Scientist: The target is a bacterial HD domain-containing protein: MNNNIVTKLLYLLETKGSNIQYGNENVTQLEHALQCAELAEKNNFSKEIITAALLHDIGHLLYDGEDPIHEGKDGYHENLGADYLSTYYGEEVTRPIRAHVACKRYLSAVEDGYYEILSEASKISLEAQGGPFTKKEAEEFIKKPFMKEAVELRRIDDQAKVLNKETPNLEHFKNYLEDSLKH

The starting design is a 69-residue minibinder: SAEEMFQYHLRIFLRRWAEGARTSEAARARLEGPAGLARRPELIARLAQLVLEAFAKGITDQQFEREMN

Predicted complex (target, then binder):
């Protein structure tokens, strides 16, 4: 395999990502990633957000399947992925990825009906995080750099679990990943 | 029995959250913080029920964790 990080990331998605189920939806991690990237592209988000959408769950694929701290995935996959990617990608990619799980606190506070669409397991996780943001917390959160983008990434993440959906392949997104690399 | 298997898997799942708390400040806060699961037995009970339902459907603990995101 080449030393190119984009080639390595695509290989991880193609191999490990095609074999791991995403939640209860009978959608693989690869299919979820492709649906996210396509939604970001169709909504005319930046190359960085398209890249973030494709790679946001990469932290689940960095395990060898023998991760001794299985319980920490909620705190791990977004942090592990963002930390790994930060060597190669700037904050415009990594901050939305790091924050995308916590954005449900924001959306639960500002969007009518959002809390109700969360699964019960997701609601319990939200409560363990401190519950929906207060109005003041939401206002402060959204002013932080790249948090508007993180919220949009979360909306995409919530939608990208359609069974048997046709999407572009990984090669279609390769240039976004290459063009988003840090200078 | 199915109940014994459920109790076993639930204990393993929750113990893994506790182990995450030793290596991740965010995981520690979600377990032991003011809003954490260790202080919320009603949420632990409900989570236990959800894990049982998932197990009965053949859903792995890894798949279930995605539902918590």
């Amino acid at each position: 395999m080449n030393n190119n990080i984009v080639t390595k990331l695509l290989y991880l998605l193609e191999t490990k990502g095609s074999n791991i189920q995403y939640g209860n939806e009978n959608v693989t991690q690869l299919e979820h990633a492709l649906q996210c990237a396509e939604l970001a592209e169709k909504n005319n988000f930046s190359k960085e957000i398209i890249t973030a959408a494709l790679l946001h769950d990469i932290g689940h694929l960095l395990y060898d399947g023998e991760d001794p701290i299985h319980e920490g995935k909620d705190g791990y996959h977004e942090n592990l992925g963002a930390d790994y990617l930060s060597t190669y990608y700037g904050e415009e990619v990594t901050r939305p990825i790091r924050a995308h799980v916590a954005c449900k606190r924001y959306l639960s506070a500002v969007e009518d009906g959002y809390y109700e669409i969360l699964s019960e397991a997701s609601k319990i996780s939200l409560e363990a995080q401190g519950g929906p943001f207060t109005k003041k917390e939401a206002e402060e959160f959204i002013k932080k750099p790249f948090m508007k983008e993180a919220v949009e990434l979360r909306r995409i993440d919530d939608q990208a679990k359609v069974l048997n959906k046709e999407t572009p392949n990984l090669e279609h997104f390769k240039n976004y990943l290459e063009d988003s690399l840090k200078h | 029995s199915a109940e014994e298997m459920f109790q076993y898997h639930l204990r393993i799942f929750l113990r893994r959250w506790a182990e995450g708390a030793r290596t991740s400040e965010a995981a520690r806060a979600r377990l032991e913080g003011p809003a954490g699961l260790a202080r919320r037995p009603e949420l632990i009970a409900r989570l236990a029920q959800l894990v049982l339902e998932a197990f009965a459907k053949g859903i792995t603990d890894q798949q279930f964790e995605r539902e918590m995101n």

How does it sit?

Colleague: Every structure and effect here is predicted, with nothing measured. The binder's fourth helix and tail reach into a polar pocket, where R66 pairs with target D57 and N69 rests against target H77. Helix 3 lies along target E120, A121 and I124.

Scientist: If the binder carried T23S, A56Q, E67L and N69Q, would binding strengthen?

Colleague: Yes, it is predicted to, and this becomes the reference, the design we build on. L67 still touches target N24 but removes a negative charge beside target E25. The longer Q69 adds a hydrogen bond to target H77 and reaches V101. Either could help, though the pose also shifts. Binder positions 23 and 56 make no lasting contact.

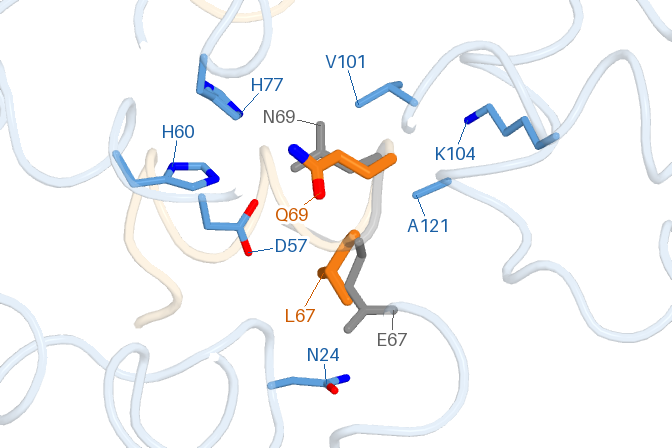
N69Q and E67L near target N24, H77 and V101, with old side chains gray, new ones orange and target residues blue. Here and below, any dashes link polar atoms that lie close in one sampled model; the text counts only contacts that most of the models share.

Scientist: Tell me what F13M, L43R and Q69S do to affinity.

Colleague: They lower predicted affinity sharply. No reliable pose emerges, so any explanation is inference. Serine may be too short to replace Q69, while the other mutations could disturb F13 against target I124 and A128, and L43 against target E127.

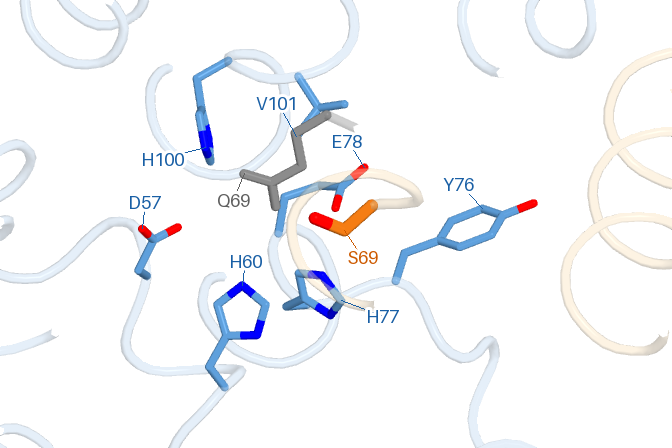
Q69S laid onto the earlier pose, near target H60, H77 and V101.

Scientist: Is it true that H9F, A38R and D61T would leave binding unaffected?

Colleague: No, computed binding rises, and all three carry forward. In helix 4, T61 settles against target P68, where aspartate had no stable contact. Threonine's methyl group plausibly suits that nonpolar ring. Positions 9 and 38 have no steady target partner, but may contribute indirectly.

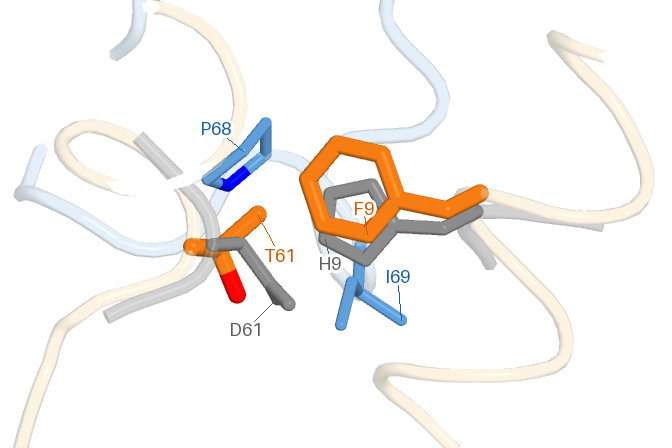
D61T and H9F with target P68 and I69.

Scientist: G33S: good idea or bad idea for binding?

Colleague: Good idea: predicted affinity rises, giving a new reference. Neither residue at this loop position holds the target, so direct contact doesn't explain it. Elsewhere, binder S24 gains a hydrogen bond to target E137 and R30 a salt bridge to target E127, while R16 and W17 lose contacts. Serine, being less flexible, may reposition the neighboring segments.

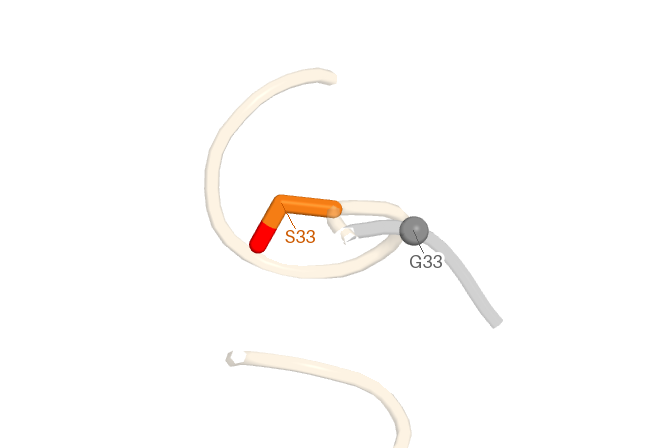
G33S with the old binder laid onto the new pose and no target residue close enough to draw.

Scientist: Would F13M, S24F, L43R and Q69R strengthen binding?

Colleague: No, modelled binding weakens greatly, with no dependable pose. Phenylalanine cannot reproduce serine's hydrogen bond to target E137, and arginine may crowd the pocket where Q69 bonds to target H60 and H77. F13M and L43R appear in both collapses so far, so they are suspects too.

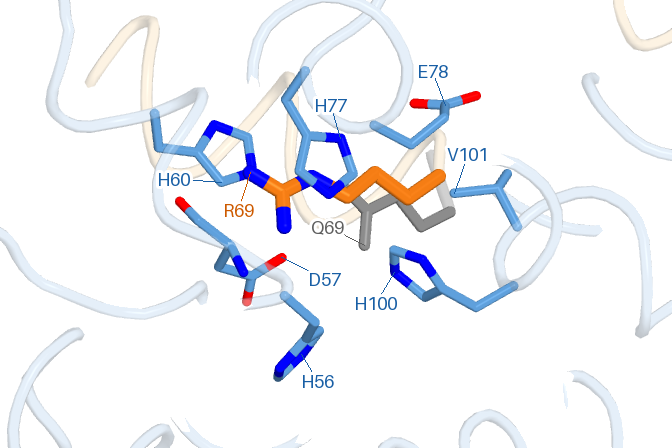
Q69R laid onto the earlier pose, near target D57, H60 and H77.

Scientist: What do S23T, T61D, R66Q and Q69D do to affinity?

Colleague: They lower it in the prediction. Q66 finds other hydrogen bonds but loses arginine's salt bridges to target D57 and D157. Meanwhile, D69 puts a negative charge near that same D57, probably an unfavorable combination. D61 gives up target P68, and position 23 remains peripheral.

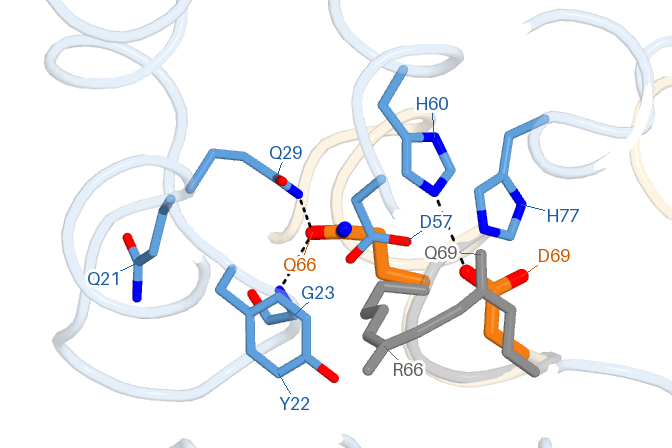
Q69D and R66Q among target Y22, D57, H60 and H77.

Scientist: Would F13L, R15Y, S24D and M68I leave binding unaffected?

Colleague: No, it is expected to drop. I68 still touches target A121 but loses methionine's packing against target S125 and the backbone hydrogen bonds to K104 and S125. D24 faces target E137 with a like charge, and Y15 trades a salt bridge to target D74 for contacts with Y76 and N79. L13 keeps phenylalanine's partners, making it a less obvious cause.

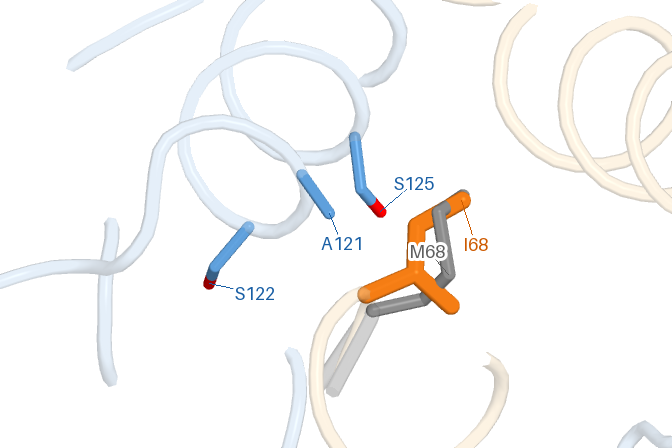
M68I beside target A121, S122 and S125.

Scientist: S33G, R38A, L67E and Q69N: good idea or bad?

Colleague: Bad idea; predicted binding falls steeply. All four restore starting residues. E67 again brings an acid near target E25, and the shorter N69 loses the bond to target H60. Positions 33 and 38 still lack steady contacts, but the links to target E137 and E127 that arrived with G33S disappear.

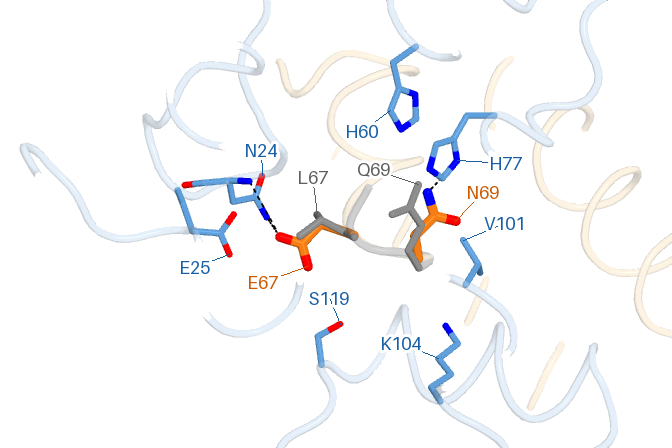
Q69N and L67E near target N24, E25, H60 and H77.

Scientist: If the binder carried T61P, Q62D, R66Q and L67E, would it bind more strongly?

Colleague: No, computed binding stays about the same, and the reference stands. Q66 loses the salt bridges but this time hydrogen-bonds to target D57. E67 bonds to the backbone of target N24 without sitting close to E25. P61 touches target P68 and I69, while D62 leaves target I20 and Y63 but still holds H60. Gains may offset losses.

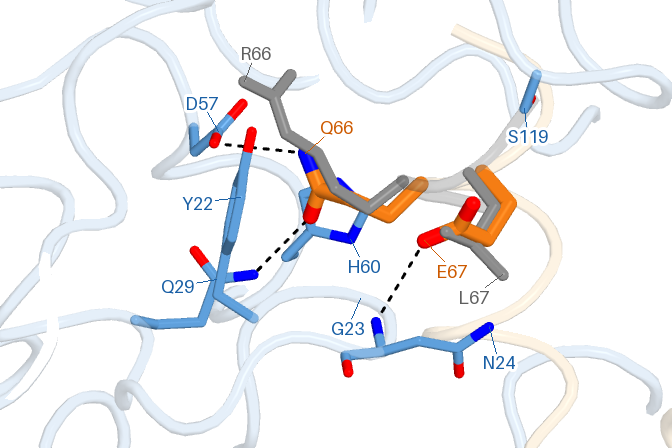
R66Q and L67E among target Y22, N24, D57 and H60.

Scientist: Tell me what T61S, E65L, R66L and M68I do to affinity.

Colleague: They reduce modelled affinity. L66 still lies against target Y22 but cannot pair with the pocket's aspartates. I68 again loses the backbone bond to target K104, perhaps because its branched shape fits poorly. S61 lets go of target P68, and L65's added contact with target Y63 apparently cannot compensate.

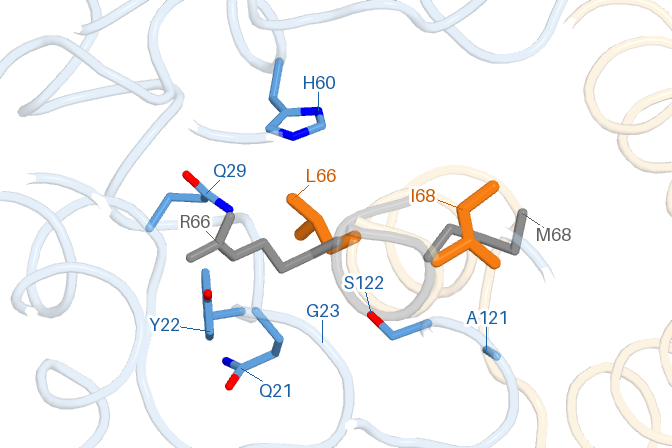
R66L and M68I near target Y22, H60 and A121.

Scientist: Is binding unaffected by Y8F, E65L, R66M and M68L?

Colleague: No, it is predicted to fall. M66 replaces arginine's salt bridges and hydrogen bonds with packing alone, probably a poor trade in this polar pocket. F8 lacks the hydroxyl that bonded to the backbone of target G75, and L65 only grazes target H60. L68 preserves methionine's contacts.

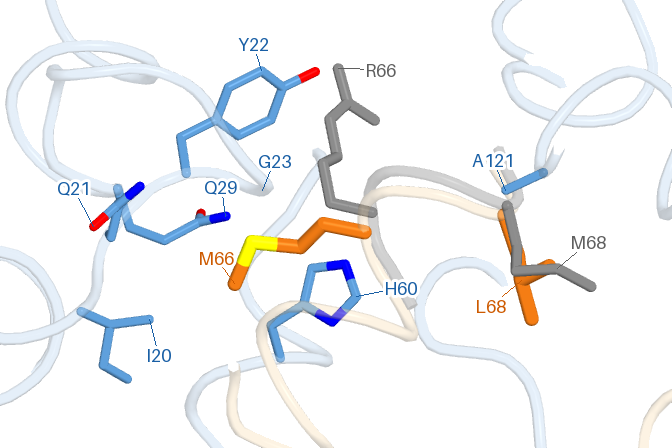
R66M and M68L near target Y22, Q29, H60 and A121.

Scientist: E4R, S23P and L31F: good or bad for binding?

Colleague: Bad; computed binding drops. R4 gains a hydrogen bond to target H70, and F31 adds target A128 to leucine's contact with G130, so these contacts don't explain the decline. Proline may distort the end of helix 1, and binder R30 loses its salt bridge to target E127.

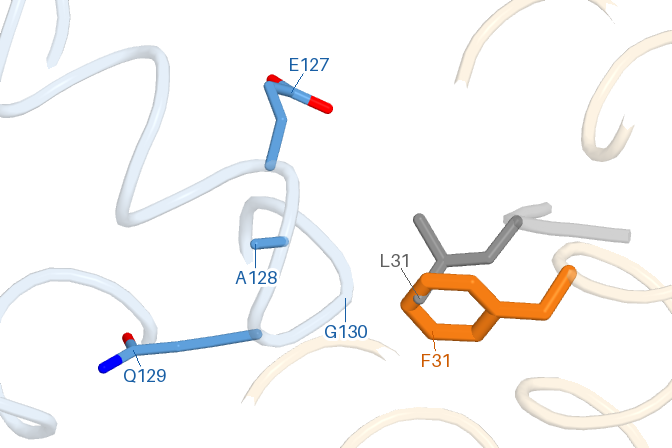
L31F beside target E127, A128 and G130.

Scientist: Would E4M, R15P and R46K make binding stronger?

Colleague: No, predicted binding becomes much weaker. P15 removes the salt bridge to target D74 and probably disrupts helix 1, since proline lacks a backbone hydrogen-bond donor. K46 keeps its charge but merely brushes target E120 and I124, where arginine packed and formed a salt bridge. Position 4 had little contact to lose.

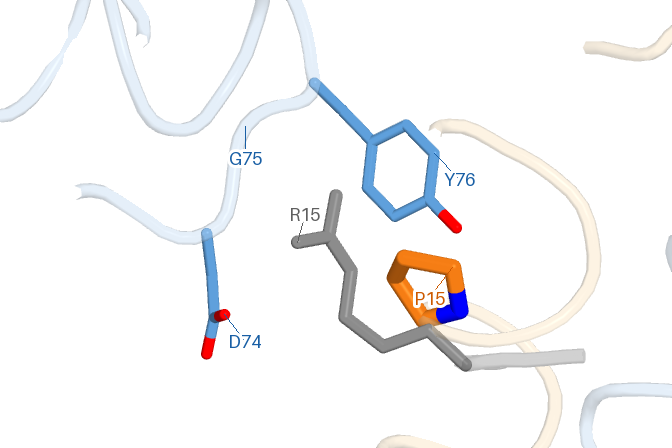
R15P beside target D74, G75 and Y76.

Scientist: What do S24H, R66D and M68D do to affinity?

Colleague: Expected affinity plunges, and no trustworthy pose remains. D66 would likely repel target D57 and D157, while D68 puts charge where methionine packed against target A121. H24 may also disturb the bond to target E137.

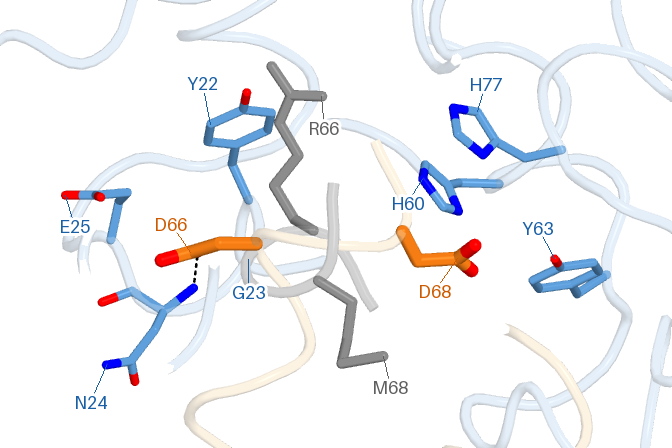
R66D and M68D with target Y22, E25, H60 and H77.

Scientist: Is it true that I12L, A27H and L47F would leave binding unchanged?

Colleague: No, modelled binding declines. L12 adds target G75 alongside Y76, and H27 and F47 turn glancing contacts into packing on target G130 and I124, respectively. However, binder L31 loses target G130 and M68 loses target A121. Extra bulk may displace existing contacts, though this round cannot isolate a cause.

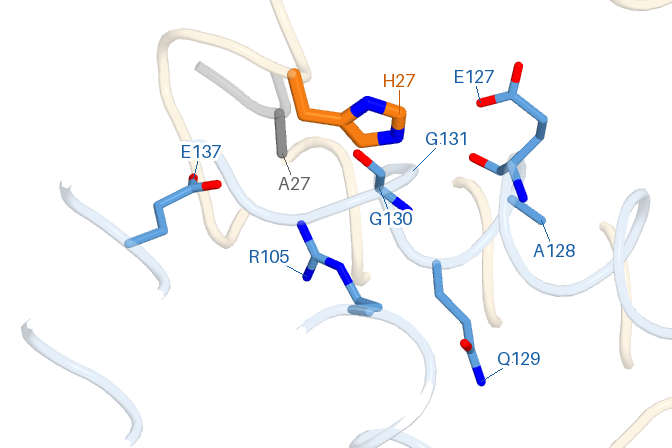
A27H near target R105, G130 and E137.

Scientist: Which design comes out best overall?

Colleague: The reference from round four, predicted to bind far better than the start. It carries H9F, T23S, G33S, A38R, A56Q, D61T, E67L and N69Q: SAEEMFQYFLRIFLRRWAEGARSSEAARARLESPAGLRRRPELIARLAQLVLEAFQKGITTQQFERLMQ

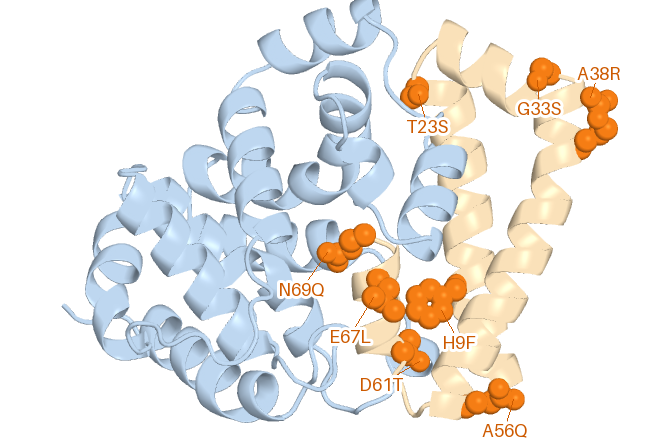
The final complex, with the target pale blue, the binder pale orange and side chains that differ from the start as orange spheres.

Scientist: So what does this target want from a binder?

Colleague: In the pocket, the predictions favor arginine at binder position 66 facing the target's aspartates, leucine at 67, methionine at 68, and glutamine at 69 reaching target H60 and H77. Q66 and E67 are tolerated in one combination. Around the pocket, they favor packing from binder Y8, F13, L43 and T61, arginines at 15, 30 and 46 opposite target acids, and serines at 24 and 33. Only G33S is tested alone, so the other preferences are inferred. They disfavor nonpolar residues at 66, aspartate at 66, 68 or 69, and proline at 15 or 23.